# Designing a minibinder against Regulator of ribonuclease activity B

A tyrosine sits on the last strand of Regulator of ribonuclease activity B, offering an aromatic ring on a surface rich in glutamate and aspartate. This surface was the target of a 75-residue minibinder.

Target sequence: MENWREISEDIVSSLLEDGSDPEILYEVEHHFVCEDFPKLEQAALAAFKLGYDVEEPAELELEDGAKIWSFDIVVESELDVDVIMEDVDKLAALAVECEVEYDGWGTYFQE

Starting binder: NPPVRTYELPLDVEDVEVTARVEISPRGAVGEFSHPGGRARFAASLKGRPLDDADAVLAILRDRFERALRRLLAR

Predicted complex (target, then binder):
């Protein structure tokens, strides 16, 4: 069972302890996956209609040869658990509605 | 606390080769790597996958980290 708030608290705390600046905006990537491309495409469209910055879906081949589709959305956000969780809650609900999987979030930054 | 496993994850994008150090626990995965432009950190959930299925998790993480690295290099 996933605990997104606890996971997000751990990630944000780790980044701040490593010296990340809490006063700037970060690009937060939210990940979606699905084995069924039409469902993934519908989820990407739904996210786009909500105003999110949606990246083009891509196919990933897993180690056992199975294939899965994924897309990311990018949100500029403070490195703040409550702010990030507002999007996580909305996007997890969108994923359930579209029958795709919300697969977590990450951020990527260069010092 | 549940056990944490550490893996090395090679990334290879546009002739840039780096190795990310990834820590995987039941709560999720956190990774970092260094390259000439600086240091990068990232994270992802494991979605409750067992630790003995780490190869599948690492394949997903490699795809995401390589896409992120590609975006960094394009800047």
């Amino acid at each position: 069972m996933e605990n997104w708030r606890e996971i997000s608290e751990d990630i944000v705390s780790s980044l701040l302890e490593d010296g990340s600046d809490p006063e700037i905006l970060y690009e937060v990537e939210h990940h979606f996956v699905c084995e069924d491309f039409p469902k993934l495409e519908q989820a990407a469209l739904a996210a786009f209609k909500l105003g999110y910055d949606v990246e083009e879906p891509a196919e990933l081949e897993l180690e056992d040869g199975a294939k899965i589709w994924s897309f990311d959305i990018v949100v500029e956000s403070e490195l703040d658990v409550d702010v990030i969780m507002e999007d996580v809650d909305k996007l997890a609900a969108l994923a359930v509605e579209c029958e795709v999987e919300y697969d977590g979030w990450g951020t990527y930054f260069q010092e | 606390n549940p056990p944490v496993r550490t893996y090395e994850l090679p990334l290879d994008v546009e002739d840039v080769e780096v190795t990310a150090r990834v820590e995987i626990s039941p709560r999720g995965a956190v990774g970092e790597f260094s390259h000439p432009g600086g240091r990068a950190r990232f994270a992802a959930s494991l979605k409750g996958r067992p630790l003995d299925d780490a190869d599948a998790v690492l394949a997903i993480l490699r795809d995401r980290f390589e896409r992120a690295l590609r975006r960094l290099l394009a800047r």

The structures and the effects on binding described here all came from computational prediction, and none was measured. Each variant was made from the running best, initially the starting binder, and its mutations were carried forward only where stated.

## 1. Arg67Ile and Arg71Val

On the binder's helix, Arg67 hydrogen-bonded to target Ser70 and formed a salt bridge with target Asp72, while Arg71 paired with target Glu29 and Glu55. The variant was a poorer predicted binder and could not be placed reliably on the target. Short hydrocarbon side chains probably left this acidic patch without partners.

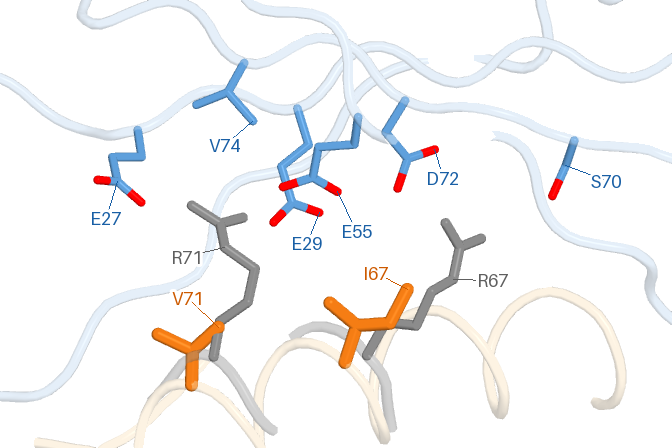
Arg67Ile and Arg71Val overlaid on the earlier pose, with old side chains gray, new ones orange, and target residues, including Glu29, Glu55, Ser70 and Asp72, blue. Throughout, dashed lines are the polar contacts of just the one model drawn; the text counts only contacts that most of the models share.

## 2. Phe42Tyr and Lys47Gly

Phe42, on the binder's fourth strand, grazed target Thr107, and loop residue Lys47 rested against target Glu2. The ranking hardly moved. Tyrosine hydrogen-bonded to target Glu29 and lay against Gly106, Thr107 and Tyr108, while glycine made only faint contacts. A gain on the strand may have offset a loss in the loop.

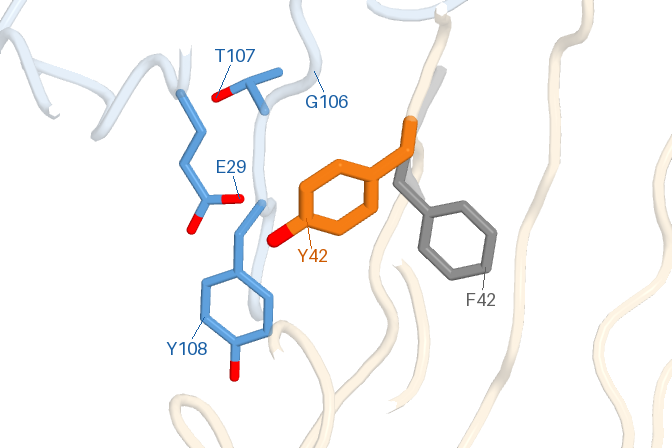
Phe42Tyr beside target Glu29, Gly106, Thr107 and Tyr108.

## 3. Arg27Asn and Leu69Phe

Binder loop residue Arg27 formed salt bridges with target Glu6 and Asp10, whereas Leu69 on the helix had no steady partner. The pair was computed to be roughly neutral. Asparagine only brushed target Ile7, and phenylalanine found no lasting contact, suggesting that these salt bridges were dispensable.

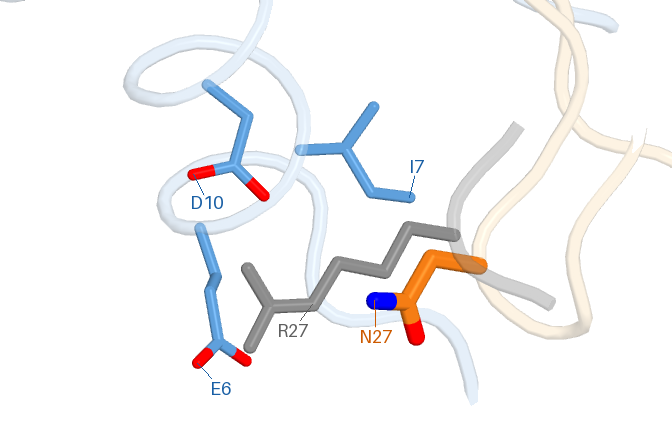
Arg27Asn with target Glu6, Ile7 and Asp10.

## 4. Gly37Asp and Lys47Ala

In the binder's loops, Gly37 skimmed target Gln110 and Glu111, and Lys47 leaned on target Glu2. Predicted binding was about the same. Aspartate stayed at the fringe, alanine made a backbone hydrogen bond to target Glu2, and binder Ile60 lost contact with target Leu62. The lysine side chain apparently contributed little.

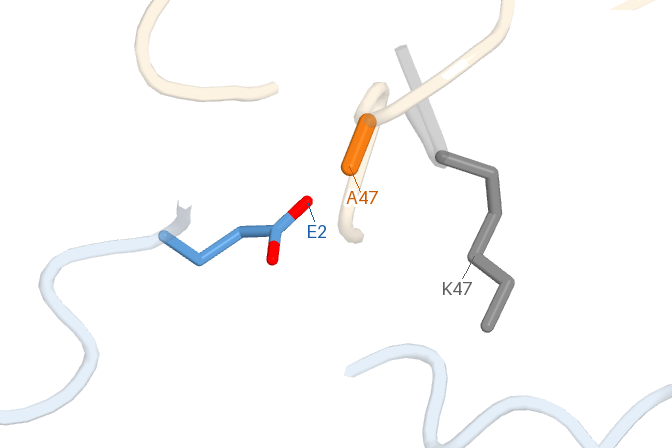
Lys47Ala near target Glu2, with the old binder overlaid on the new pose.

## 5. Arg41Asn and Arg67Tyr

Arg41, on the binder's fourth strand, met the target through a hydrogen bond to Ser14, packing against Leu15 and a salt bridge with Asp18. Binder Arg67 held target Ser70 and Asp72. This variant ranked lower, and its position on the target was uncertain. Losing two charge pairs was a plausible cause, although the mutations' effects could not be separated.

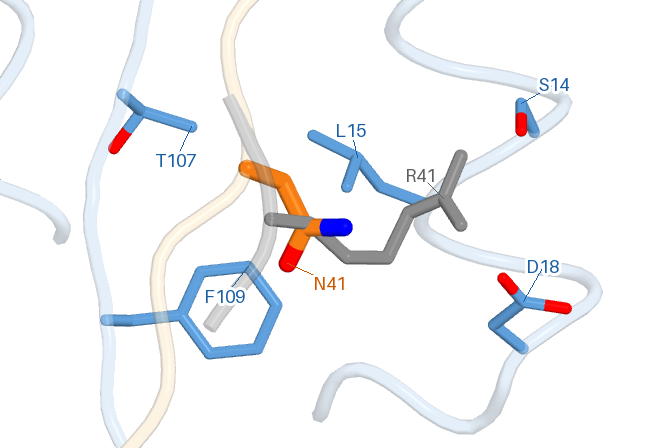
Arg41Asn overlaid on the earlier pose, near target Ser14, Leu15 and Asp18.

## 6. Lys47Trp and Arg64Ile

Binder Lys47 touched target Glu2, while Arg64 on the helix lay against target His31 and paired with Asp103. The variant ranked about level with the running best. Tryptophan covered target Val33, Ile68 and Glu101 and hydrogen-bonded to Asp103. Isoleucine kept only the His31 contact. Elsewhere, two backbone hydrogen bonds appeared while a salt bridge and some packing vanished, so gains and losses may have cancelled.

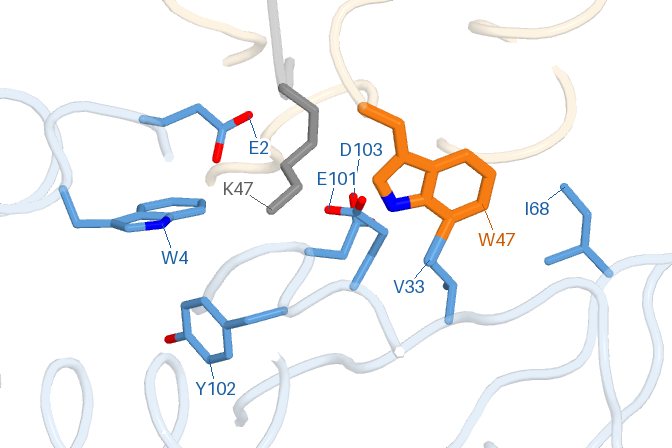
Lys47Trp among target Glu2, Val33, Ile68, Glu101 and Asp103.

## 7. Ala43Lys and Arg67Tyr

Ala43, on the binder's fourth strand, sat against target Ile11, and binder Arg67 engaged target Ser70 and Asp72. The mutations were computed to be strongly unfavorable, and no dependable pose emerged. Variant 5 shared Arg67Tyr and fell less, hinting that a long, charged lysine fitted badly in alanine's hydrophobic niche.

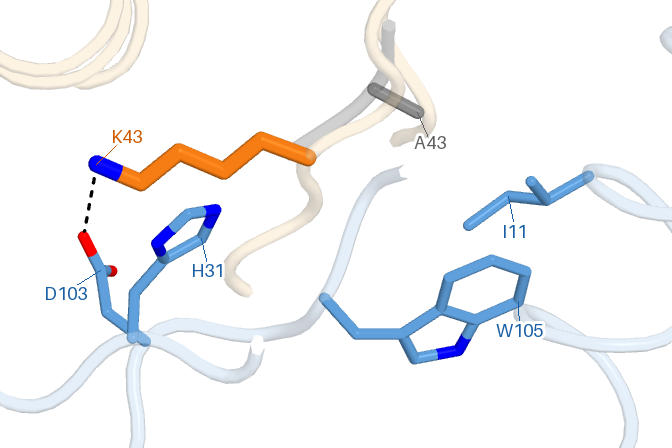
Ala43Lys with target Ile11, His31, Asp103 and Trp105.

## 8. Gly37Leu and Leu69Trp

Binder Gly37 lay at the edge of target Gln110 and Glu111, and binder Leu69 lacked a stable contact. Enlarging both left the ranking essentially unchanged. Neither new side chain settled on the target, so the hydrophobic bulk probably went unused. Binder Glu32 also moved away from the like charge of target Asp18, without evident benefit.

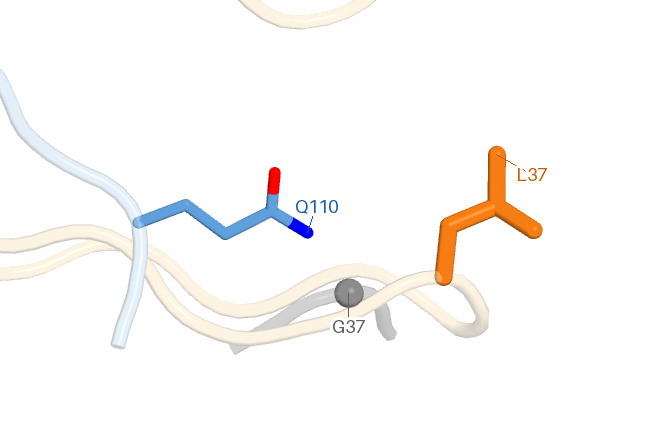
Gly37Leu and target Gln110.

## 9. Leu72Glu and Arg75Lys

Late in the binder's helix, Leu72 contacted target Tyr108 and Gln110, while the terminal Arg75 had no regular partner. The result was a comparable predicted binder. Glutamate gave up leucine's packing, but lysine formed a salt bridge with target Glu27, which perhaps compensated.

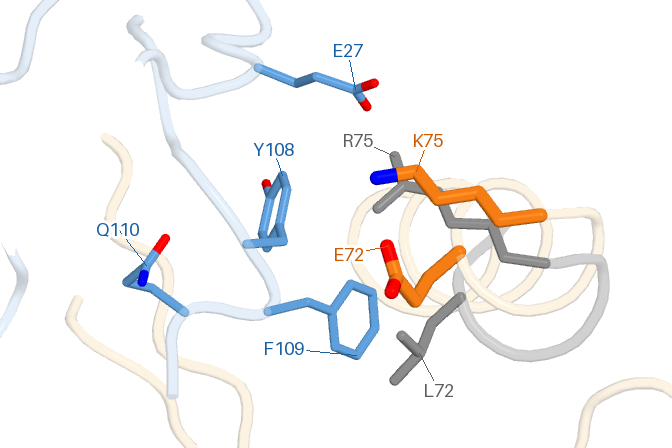
Leu72Glu and Arg75Lys with target Glu27, Tyr108, Phe109 and Gln110.

## 10. Arg39His and Leu69Ile

Arg39, on the binder's fourth strand, bridged target Asp18 and Glu111, while binder Leu69 made no sustained contact. Little changed in the ranking. Histidine lay against target Phe109 and Glu111, possibly making up for the salt bridges, although binder Ser45 and Ile60 lost their packing on target Trp4 and Leu62.

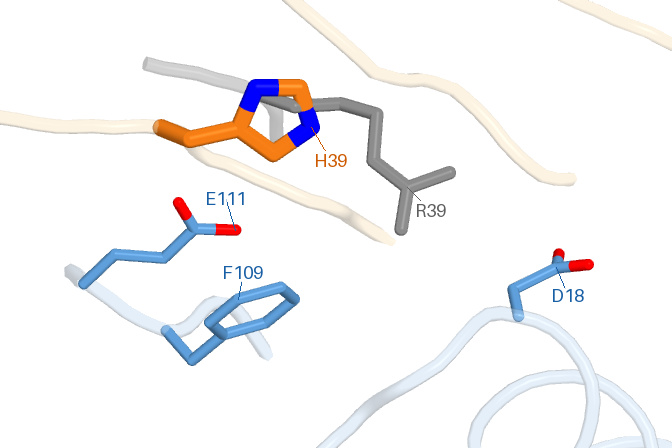
Arg39His near target Asp18, Phe109 and Glu111.

## 11. Lys47Ser and Ala68Arg

Binder Lys47 met target Glu2, and Ala68 on the helix just reached target Tyr108. Together the mutations were computed to make little difference. Serine hydrogen-bonded to target Glu2 and touched Trp4, while arginine lay against target Tyr108 and paired with Glu29. The contacts did not explain why these additions brought no gain.

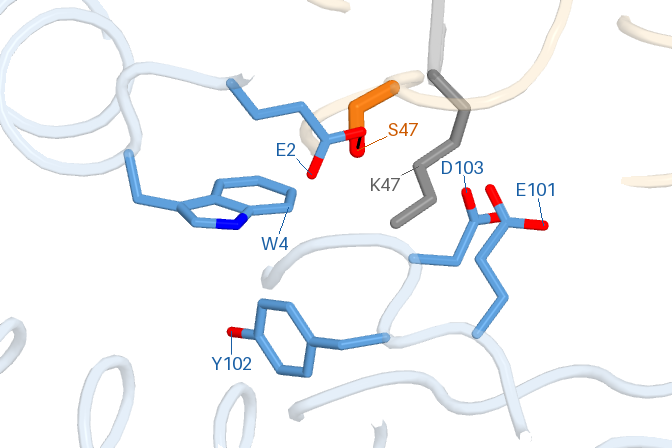
Lys47Ser with target Glu2, Trp4, Glu101 and Asp103.

## 12. Lys47Arg and Asp55Ala

Binder Lys47 rested on target Glu2, and Asp55, early in the helix, lay against target Glu63. This variant was a far better predicted binder and became the running best, carrying both mutations forward.

Arginine formed a salt bridge with target Glu101, which glycine, alanine, tryptophan and serine had not done there. Its long reach and broad guanidinium group may have suited that carboxylate better than lysine did. Binder Ala55 kept the contact with target Glu63, probably without the repulsion between two acids. Binder Phe42 and Leu72 also gained packing on target Thr107 and Phe109, respectively. Neither mutation was tested alone, so the credit belonged to the pair.

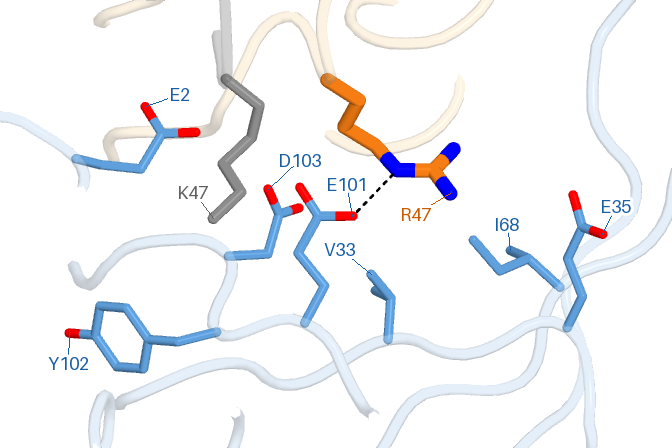
Lys47Arg among target Glu2, Glu35, Glu101 and Asp103.

## 13. Gly38Gln and Arg71Tyr

Gly38, on the binder's fourth strand, brushed the target's last three residues. Binder Arg71 paired with target Glu29 and Glu55 and leaned on Tyr108. The variant ranked far lower. Glutamine found no steady partner, and tyrosine kept the Tyr108 contact but traded both salt bridges for a hydrogen bond to target Glu27. Binder Ser45 lost its hydrogen bond to target Glu2, and binder Arg47 released target Glu101. With variant 1, this suggested a need for positive charge at position 71.

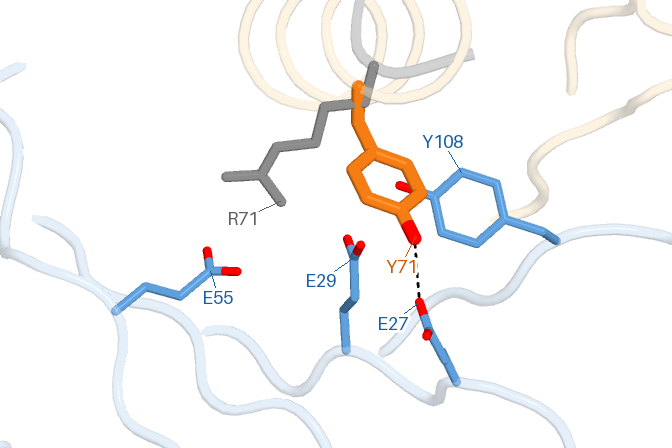
Arg71Tyr with target Glu27, Glu29, Glu55 and Tyr108.

## 14. Gly37Lys and Arg75Gln

Binder Gly37 grazed target Gln110, against which binder Arg75 now rested. The pair was computed to be favorable, and both mutations entered the running best. Glutamine kept the packing and added a hydrogen bond to target Gln110, while lysine only skimmed target Phe109, Gln110 and Glu111. The new bond, a positive charge near the acidic tail, or both may have helped.

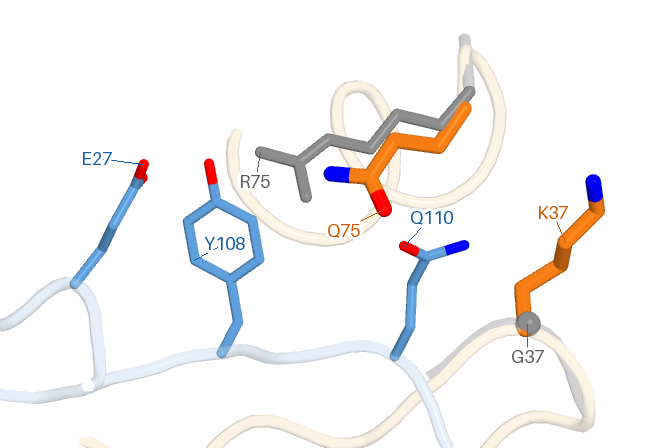
Arg75Gln and Gly37Lys with target Glu27, Tyr108 and Gln110.

## 15. Phe42Gly and Leu46Phe

Binder Phe42 now nestled among target Glu29, His31, Gly106 and Thr107, while loop residue Leu46 scarcely reached target Glu2. A much poorer predicted binder resulted. Both new residues made only glancing contacts. Target Asp18 switched its salt bridge from binder Arg39 to Arg41, and packing on target Glu111 and Leu62 was lost. Removing the ring probably left a hollow and loosened the strand, whereas tyrosine had preserved the ring in variant 2.

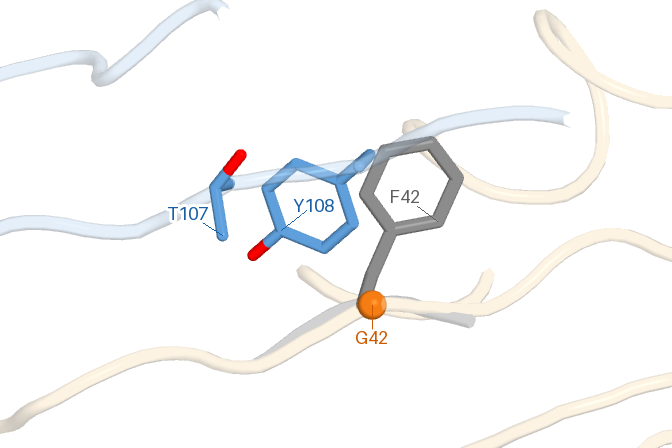
Phe42Gly near target Thr107 and Tyr108, with the old binder overlaid on the new pose.

## 16. Ala44Thr and Asp63Ser

Ala44, on the binder's fourth strand, lightly touched target Trp4 and Asp103, and Asp63 on the binder's helix lay against target Leu60. The variant ranked far below the running best. Threonine hydrogen-bonded to target Asp103, binder Lys37 gained a backbone hydrogen bond with target Glu111, and serine kept little contact with target Leu60. Crowding by the branched threonine or the lost packing may have mattered, but the contacts did not explain so large a fall.

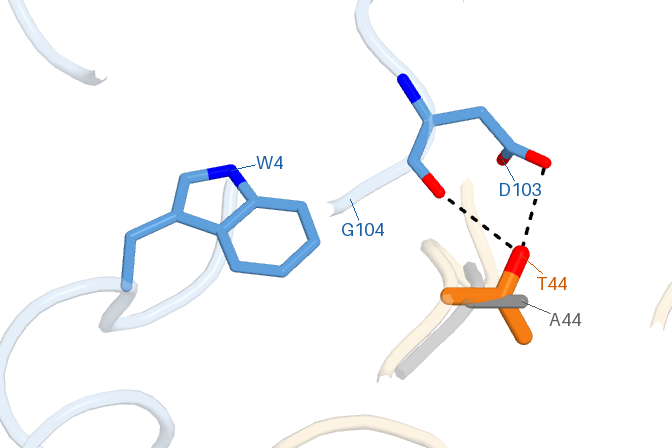
Ala44Thr beside target Trp4, Asp103 and Gly104.

## The resulting design

The best design overall was variant 14, carrying Gly37Lys, Lys47Arg, Asp55Ala and Arg75Gln. It ranked far higher than the start, and its interface was predicted with confidence.

Final binder: NPPVRTYELPLDVEDVEVTARVEISPRGAVGEFSHPKGRARFAASLRGRPLDDAAAVLAILRDRFERALRRLLAQ

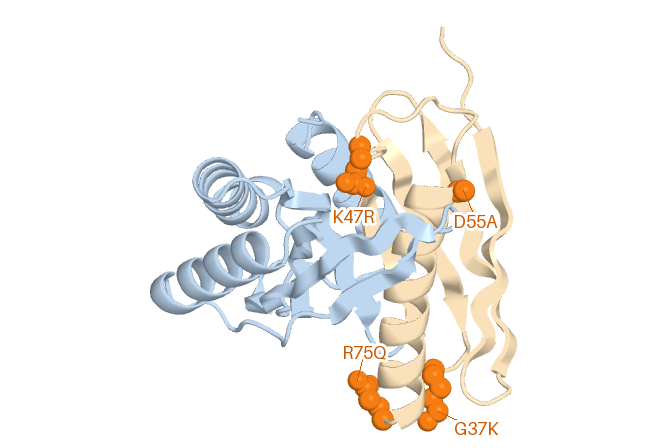
The final complex, with the target pale blue, the binder pale orange and the side chains that differ from the start as orange spheres.

## What this target wants from a binder

The predictions favored a binder strand paired with the target's last strand, with backbone hydrogen bonds from binder Arg39, Arg41 and Ala43 to target Phe109, Thr107 and Trp105. They appeared to prefer an aromatic ring at binder position 42 and small side chains at 43 and 44. Binder Ala68, Arg71 and Leu72 gathered around target Tyr108, the tyrosine of that strand.

Around this core, the predictions favored binder arginines at 47, 67 and 71 facing target acids, a small neutral residue at 55, and lysine at 37 together with glutamine at 75. Binder positions 27 and 69 tolerated change.

Because mutations came in pairs, each preference remained an inference. The predictions argued against neutralizing binder positions 67 or 71, removing the ring at 42, or enlarging 43 or 44, and an extra hydrogen bond or salt bridge did not guarantee a higher rank.